Side-chain replacements in a minibinder against a DUF2947 family protein

A lone tryptophan sits among loops rich in aspartate and glutamate at this site on the target, a DUF2947 family protein. The binder is a 92-residue minibinder that meets it mainly through one helix. All structures and outcomes here are predicted rather than measured.

Target sequence: MMNNQTLIFDEKKYPITWRFNSVDCSLSDEDKYKIIFLIKDESKKLWDSLFSFNNLMEIKENYFLLAEKKDLDFDEDDKSRDFFVQKLQPTELLIFFWGRSNCAIIPSSILIKAWSDFFYPSDDDCIVYLVNKGKIIFSYEETFFYGNILTNKK

Starting binder: MSEVVIDDLSGEFGLSARFDEDGRLLILIRGDILLFSEPVPPSLPLELRIKRARKWVAYFRQRARKFEAKGLSVDAFIEYFRKHPMDPSILQ

Structure prediction before any mutation:
């Protein structure tokens, strides 16, 4: 039986957080408290400060230098985690976007632990910014792209 | 017509997708229990309609596996979506 007084996140304020309040989320409450969600206007402002494009379909070779493209098997969660282990340092912070309007700041260790709670195979809008590296991981459905964001616009 | 059918290749939960006469995408479990539906633009090419159907089948397969990992049955999974019906506009 779920205790309604123990829902960690306010889904009215942060609509994307239904994922982390859901009974099937693998993160502990302790881990959930390490995640900082931004409201819609803050997410858009942060997106606009980091990227010259408005959505994944606008990412072109003059904005992004591809280093690796890989289809991840969501059914092989542990094996697919290696993709993130190889690209992320456990001690760094990440900015995770679900489109321009939904954003969280997360420790990379949380993403590595629970990557399939952040990415769903139905998602078509996910971008992860590696704060100190100028690199991103973005995904369209089950395909993941890793590389350098280019600061030269257009 | 609703002749495009996408079965979950694993067969683990009996998931499938199809389009109804109006082009609406339907995601089914155990052959006939509706989990989710959404309208799909009639102008969308067939290849992209199939990709959308596949992504939703993959989504429900993953959610069902996560329910099992928590010790919940497929029946509990079905009941959860009956009580919490998905609306694509709410997910965004």

Each trial alters the incumbent, the best binder so far, and is compared with it. Replacements carry forward only when the variant ranks better.

What happens on changing Arg63 to Gln, in the binder's first helix? The variant ranks far worse. Arginine forms a salt bridge with target Asp24, hydrogen-bonds to Ser22 and rests against Tyr120. Neutral glutamine cannot make that bridge, which may be why no reliable pose emerges.

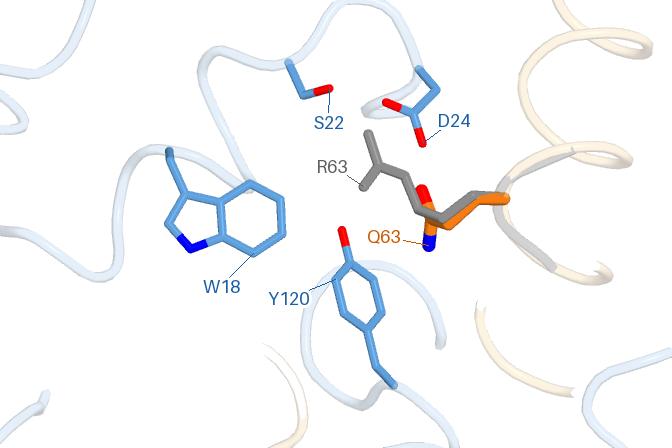
Arg63 to Gln, overlaid on the earlier pose, with the old side chain gray, the new orange and target Ser22, Asp24 and Tyr120 blue. The close-ups each come from a single predicted structure, whose polar contacts are dashed; some don't hold up in repeat predictions, and the text doesn't count them.

What about Arg63 to Phe with nearby Lys66 to Tyr? Binding is predicted to be far weaker. The original pair forms salt bridges with target Asp24 and Asp117. With two uncharged rings, the binder docks differently, both rings lying against the target's hydrophobic Leu93 and Ile105.

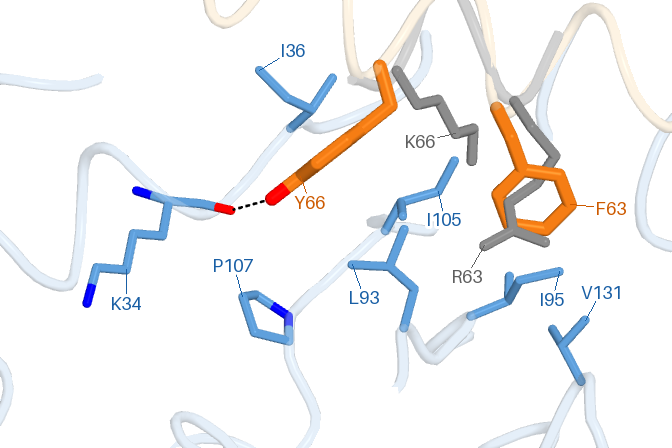
Arg63 to Phe and Lys66 to Tyr near target Leu93 and Ile105, with the old binder overlaid on the new pose.

How do Trp56 to Leu and Lys66 to Arg fare together? This first-helix pair ranks worse. Leucine loses tryptophan's contact with target Ser122, while arginine keeps lysine's bonds to Ser116 and Asp117. Binder Arg61 also loses its salt bridge to target Asp75. This trial alone cannot apportion the blame.

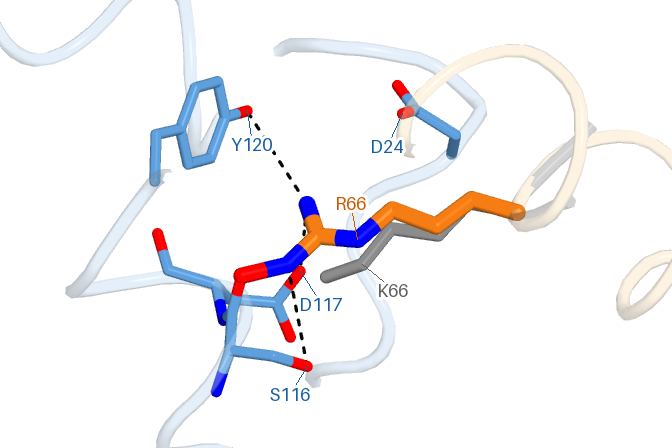
Lys66 to Arg beside target Asp24, Ser116 and Asp117.

What does Phe67 to Asn do, further along that helix? The modelled interface deteriorates. The ring lies against target Val23 and Asp24, whereas asparagine only grazes Asp24. A small polar group is probably poor cover for the valine.

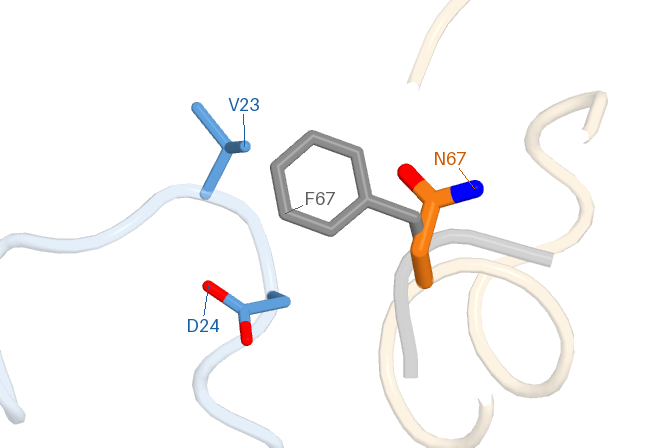
Phe67 to Asn beside target Val23 and Asp24.

And Tyr59 to Ala, in the same helix? The predicted effect is negative. Tyrosine spans target Trp18, Tyr120 and Ser122, while alanine reaches only Pro121. Binder Arg63 picks up contact with target Trp18, apparently too little to make up for the ring.

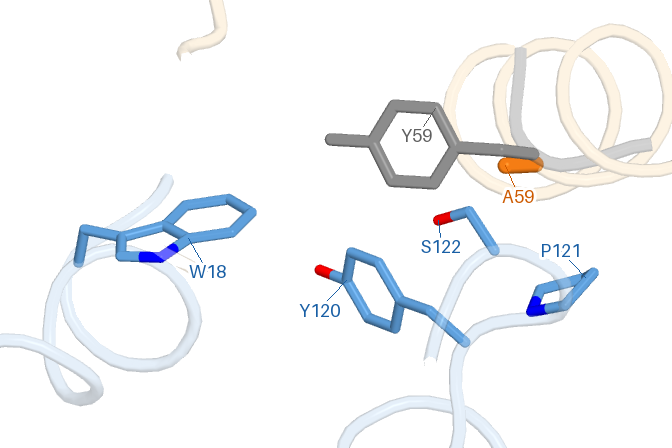
Tyr59 to Ala among target Trp18, Tyr120, Pro121 and Ser122.

What follows from Lys70 to Phe in the first helix and Tyr80 to Asn in the second? The design ranks far worse. Lysine touches target Asp24 and hydrogen-bonds to the Cys25 backbone, a bond phenylalanine's ring cannot make, while tyrosine just brushes Ser22. The variant cannot be placed with confidence, and either replacement could be responsible.

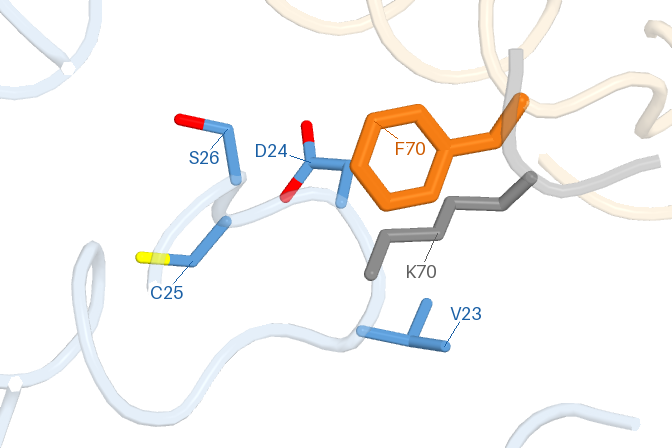
Lys70 to Phe near target Val23, Asp24 and Cys25.

How does Lys66 to Tyr do alone? It is predicted to diminish binding greatly. Lysine hydrogen-bonds to Ser116 and pairs with Asp117 in a target helix, but tyrosine yields no dependable pose. A bulky neutral ring seems ill suited to this acidic spot.

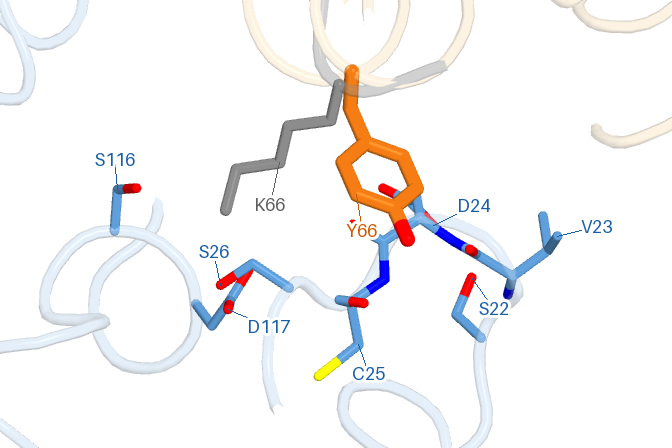
Lys66 to Tyr, overlaid on the earlier pose, near target Asp24, Ser116 and Asp117.

What is the effect of Arg61 to Tyr, in the first helix? The variant ranks worse. A salt bridge to target Asp75 becomes a hydrogen bond, and binder Ala58 leaves target Pro121. Despite extra packing elsewhere, the aspartate appears to prefer a charged partner.

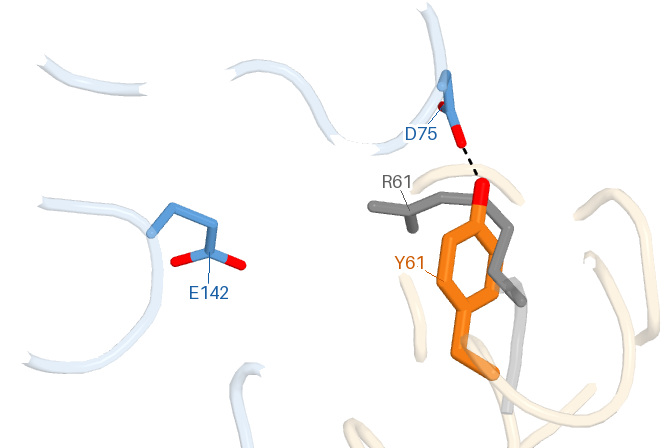
Arg61 to Tyr with target Asp75 and Glu142.

What comes of Ala58 to Ser and Gln62 to Lys, a helical turn apart? The modelled interface deteriorates. Serine keeps alanine's contact with target Pro121. Lysine retains glutamine's links to target Phe74 and the Ser116 backbone, trades Pro121 for Tyr120 and adds a hydrogen bond to the Phe119 backbone. These contacts do not explain the decline.

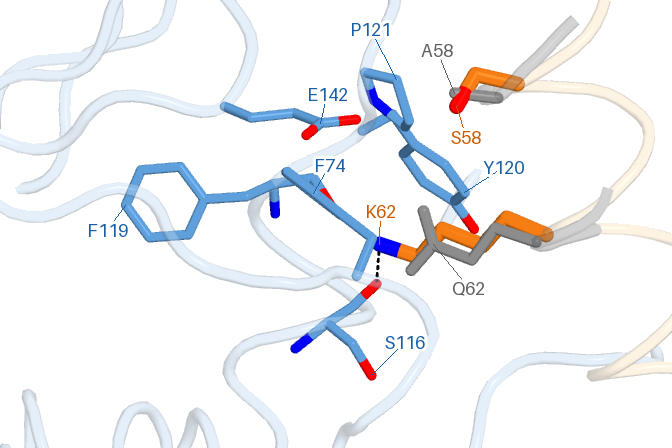
Ala58 to Ser and Gln62 to Lys near target Phe74, Ser116, Phe119 and Pro121.

What if Ala58 to Ile accompanies Lys66 to Gln? The predicted effect is strongly negative. Isoleucine touches target Ser122 as well as Pro121, while glutamine keeps a bond to the Ser116 backbone but forfeits the Asp117 salt bridge. Binder Arg61 also loses its bridge to target Asp75. The missing charge and the added bulk could both contribute.

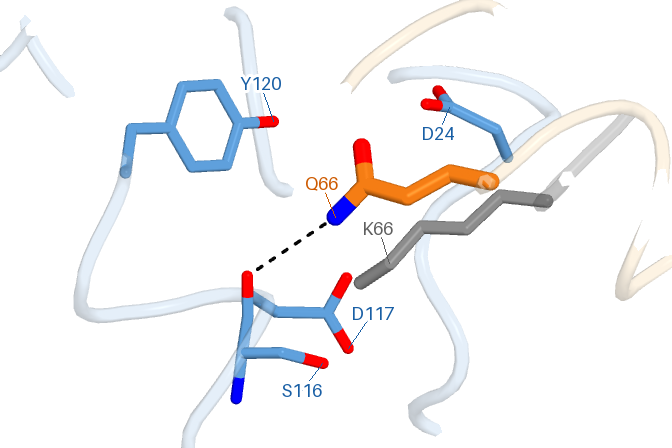
Lys66 to Gln beside target Asp24, Ser116 and Asp117.

How does Lys66 to Arg fare by itself? It ranks better and becomes the incumbent. Arginine holds target Ser116 and Asp117 and adds a hydrogen bond to the Asp24 backbone, plausibly because its broad charged tip offers more donors. This suggests that Trp56 to Leu was the liability in the earlier pairing.

The pose also shifts. Binder Glu38 now hydrogen-bonds to target Ser122, Leu48 meets target Glu141, and Lys51 pairs with target Asp71. Binder Lys55 gives up target Ser122 and Asp124, and Ala58 leaves target Pro121.

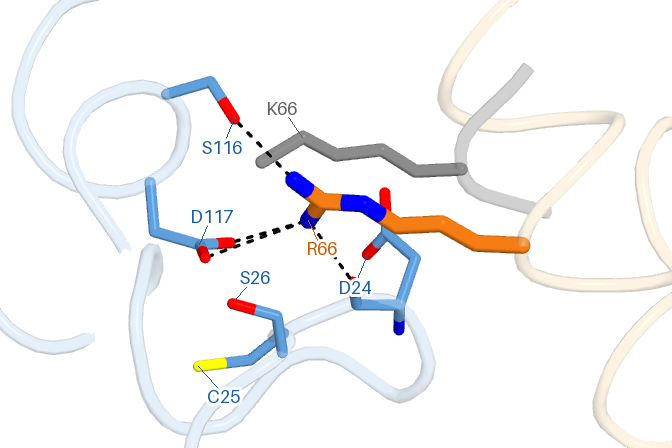
Lys66 to Arg with target Asp24, Cys25, Ser116 and Asp117.

What about Lys55 to Tyr, in the first helix? The variant is predicted to bind more weakly. Tyrosine keeps the hydrogen bond to the target's Leu72 backbone and adds packing against Leu72 and Phe74, but loses the salt bridge to Asp71. Charge seems worth more here than extra surface.

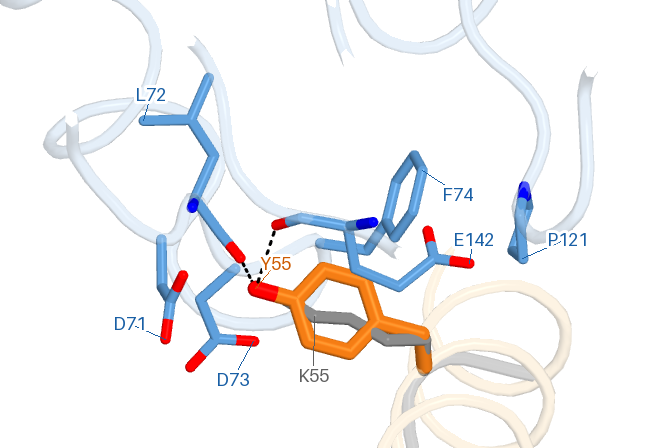
Lys55 to Tyr among target Asp71, Leu72, Phe74 and Glu142.

Where does Ala58 to Val rank? Far worse than the incumbent. Alanine only skims the target loop from Asp73 to Asp75, whereas valine sits against Pro121 in a shifted pose that loses the contacts gained by binder Glu38, Leu48 and Lys51. The incumbent's pose may leave no room for a branched side chain.

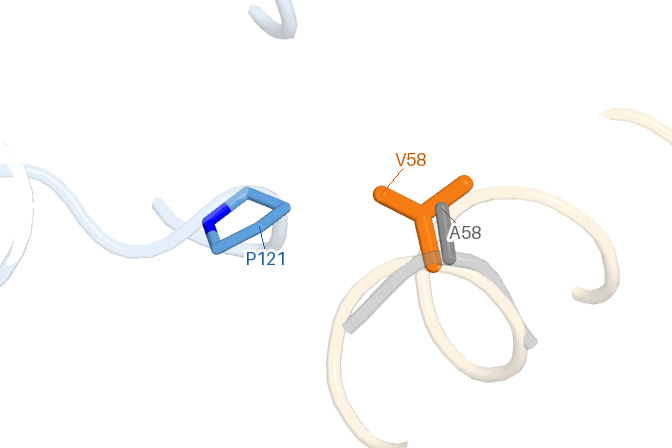
Ala58 to Val beside target Pro121, with the old binder overlaid on the new pose.

What does Arg65 to Ala do, on the same helix? It is predicted to diminish binding sharply. Arginine forms a salt bridge with target Asp75, and with alanine no trustworthy pose is found. That charge pair may anchor the helix to the acidic loop.

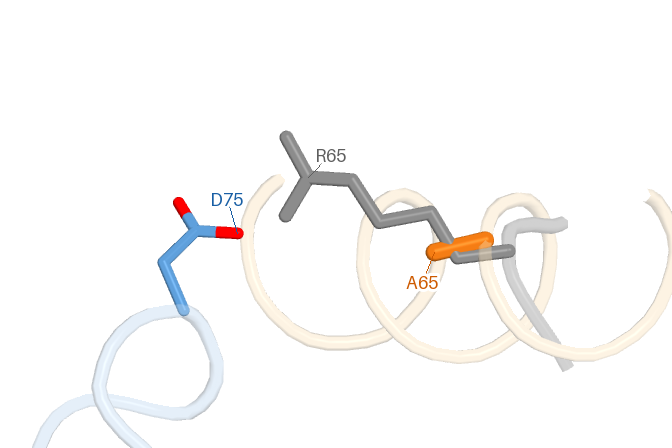
Arg65 to Ala, overlaid on the earlier pose, near target Asp75.

And Met86 to Ile, in a binder loop? The modelled interface deteriorates badly. Methionine nestles against target Trp18 and Tyr120, while isoleucine makes no lasting contact, perhaps because it is shorter and less flexible. The pose shifts, again costing binder Glu38, Leu48 and Lys51 their new interactions.

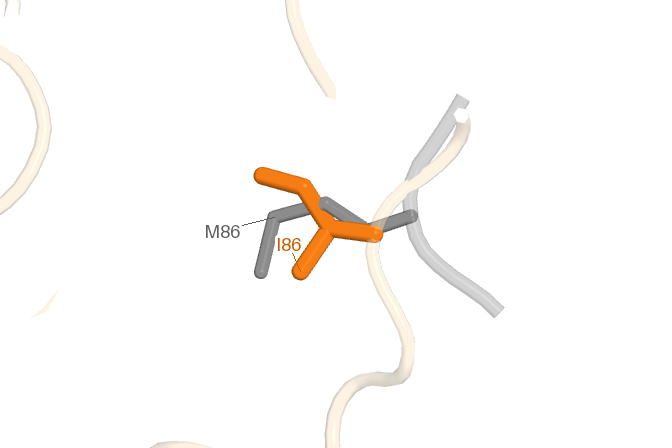
Met86 to Ile, with the old binder overlaid on the new pose and no target residue close enough to draw.

What happens with Tyr59 to Met in the first helix and Asp87 to Lys in a loop? The pair is predicted to boost binding, and both pass into the incumbent. Methionine keeps tyrosine's current contacts with target Phe74, Tyr120 and Pro121, and lysine lies against Trp18, which aspartate hardly reaches. Binder Arg63 gains a hydrogen bond to target Tyr120. A flexible hydrophobic chain may fit better, and a positive charge may suit this acidic site, but neither replacement is tested alone.

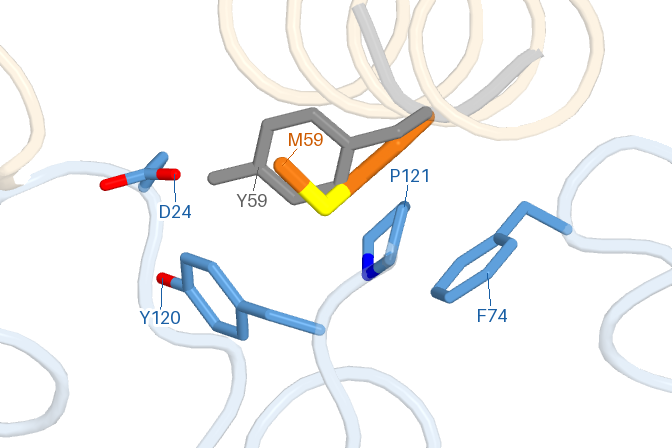
Tyr59 to Met among target Phe74, Tyr120 and Pro121.

How does Trp56 to Ala fare? It ranks far worse. Tryptophan covers target Pro121 and Ser122 and hydrogen-bonds to the serine, while alanine scarcely meets the proline. The large ring probably matters for both its surface and its hydrogen bond, consistent with the earlier leucine variant.

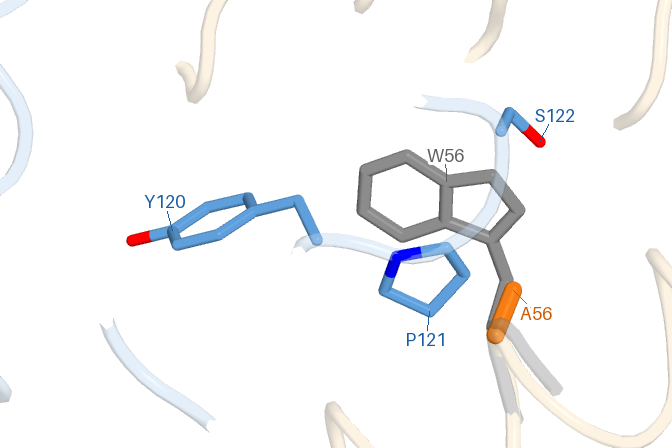
Trp56 to Ala beside target Tyr120, Pro121 and Ser122.

Which design ranks best overall? It carries Tyr59 to Met, Lys66 to Arg and Asp87 to Lys, ranks far better than the start and has a confidently predicted interface.

Final binder: MSEVVIDDLSGEFGLSARFDEDGRLLILIRGDILLFSEPVPPSLPLELRIKRARKWVAMFRQRARRFEAKGLSVDAFIEYFRKHPMKPSILQ

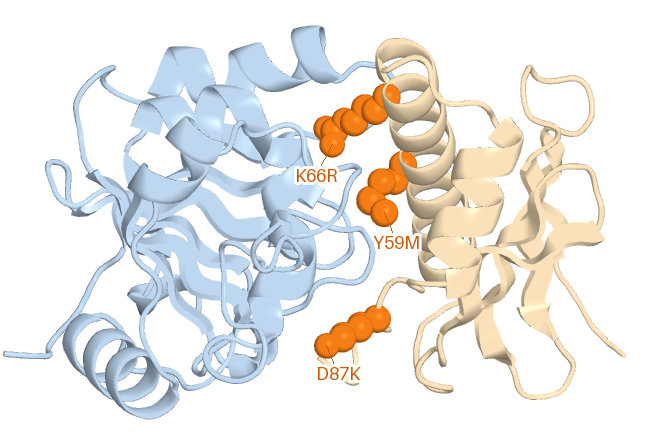
The final complex, with the target pale blue, the binder pale orange and the side chains that differ from the start as orange spheres.

What does this target want from a binder? The predictions favor a helix rich in positive charge: Lys55 facing target Asp71, Arg61 and Arg65 facing target Asp75, and Arg63 and Arg66 facing target Asp24 and Asp117. At binder position 66, arginine outranks lysine.

They also favor substantial nonpolar side chains: Trp56 over target Pro121 and Ser122, Met59 against target Phe74 and Tyr120, Phe67 on target Val23, and Met86 on target Trp18, with the charged Lys87 alongside. Binder position 58 does best as a small alanine. The predictions argue against adding bulk there, shrinking the packing residues, or exchanging those positive charges for neutral side chains, even ones that make more contact.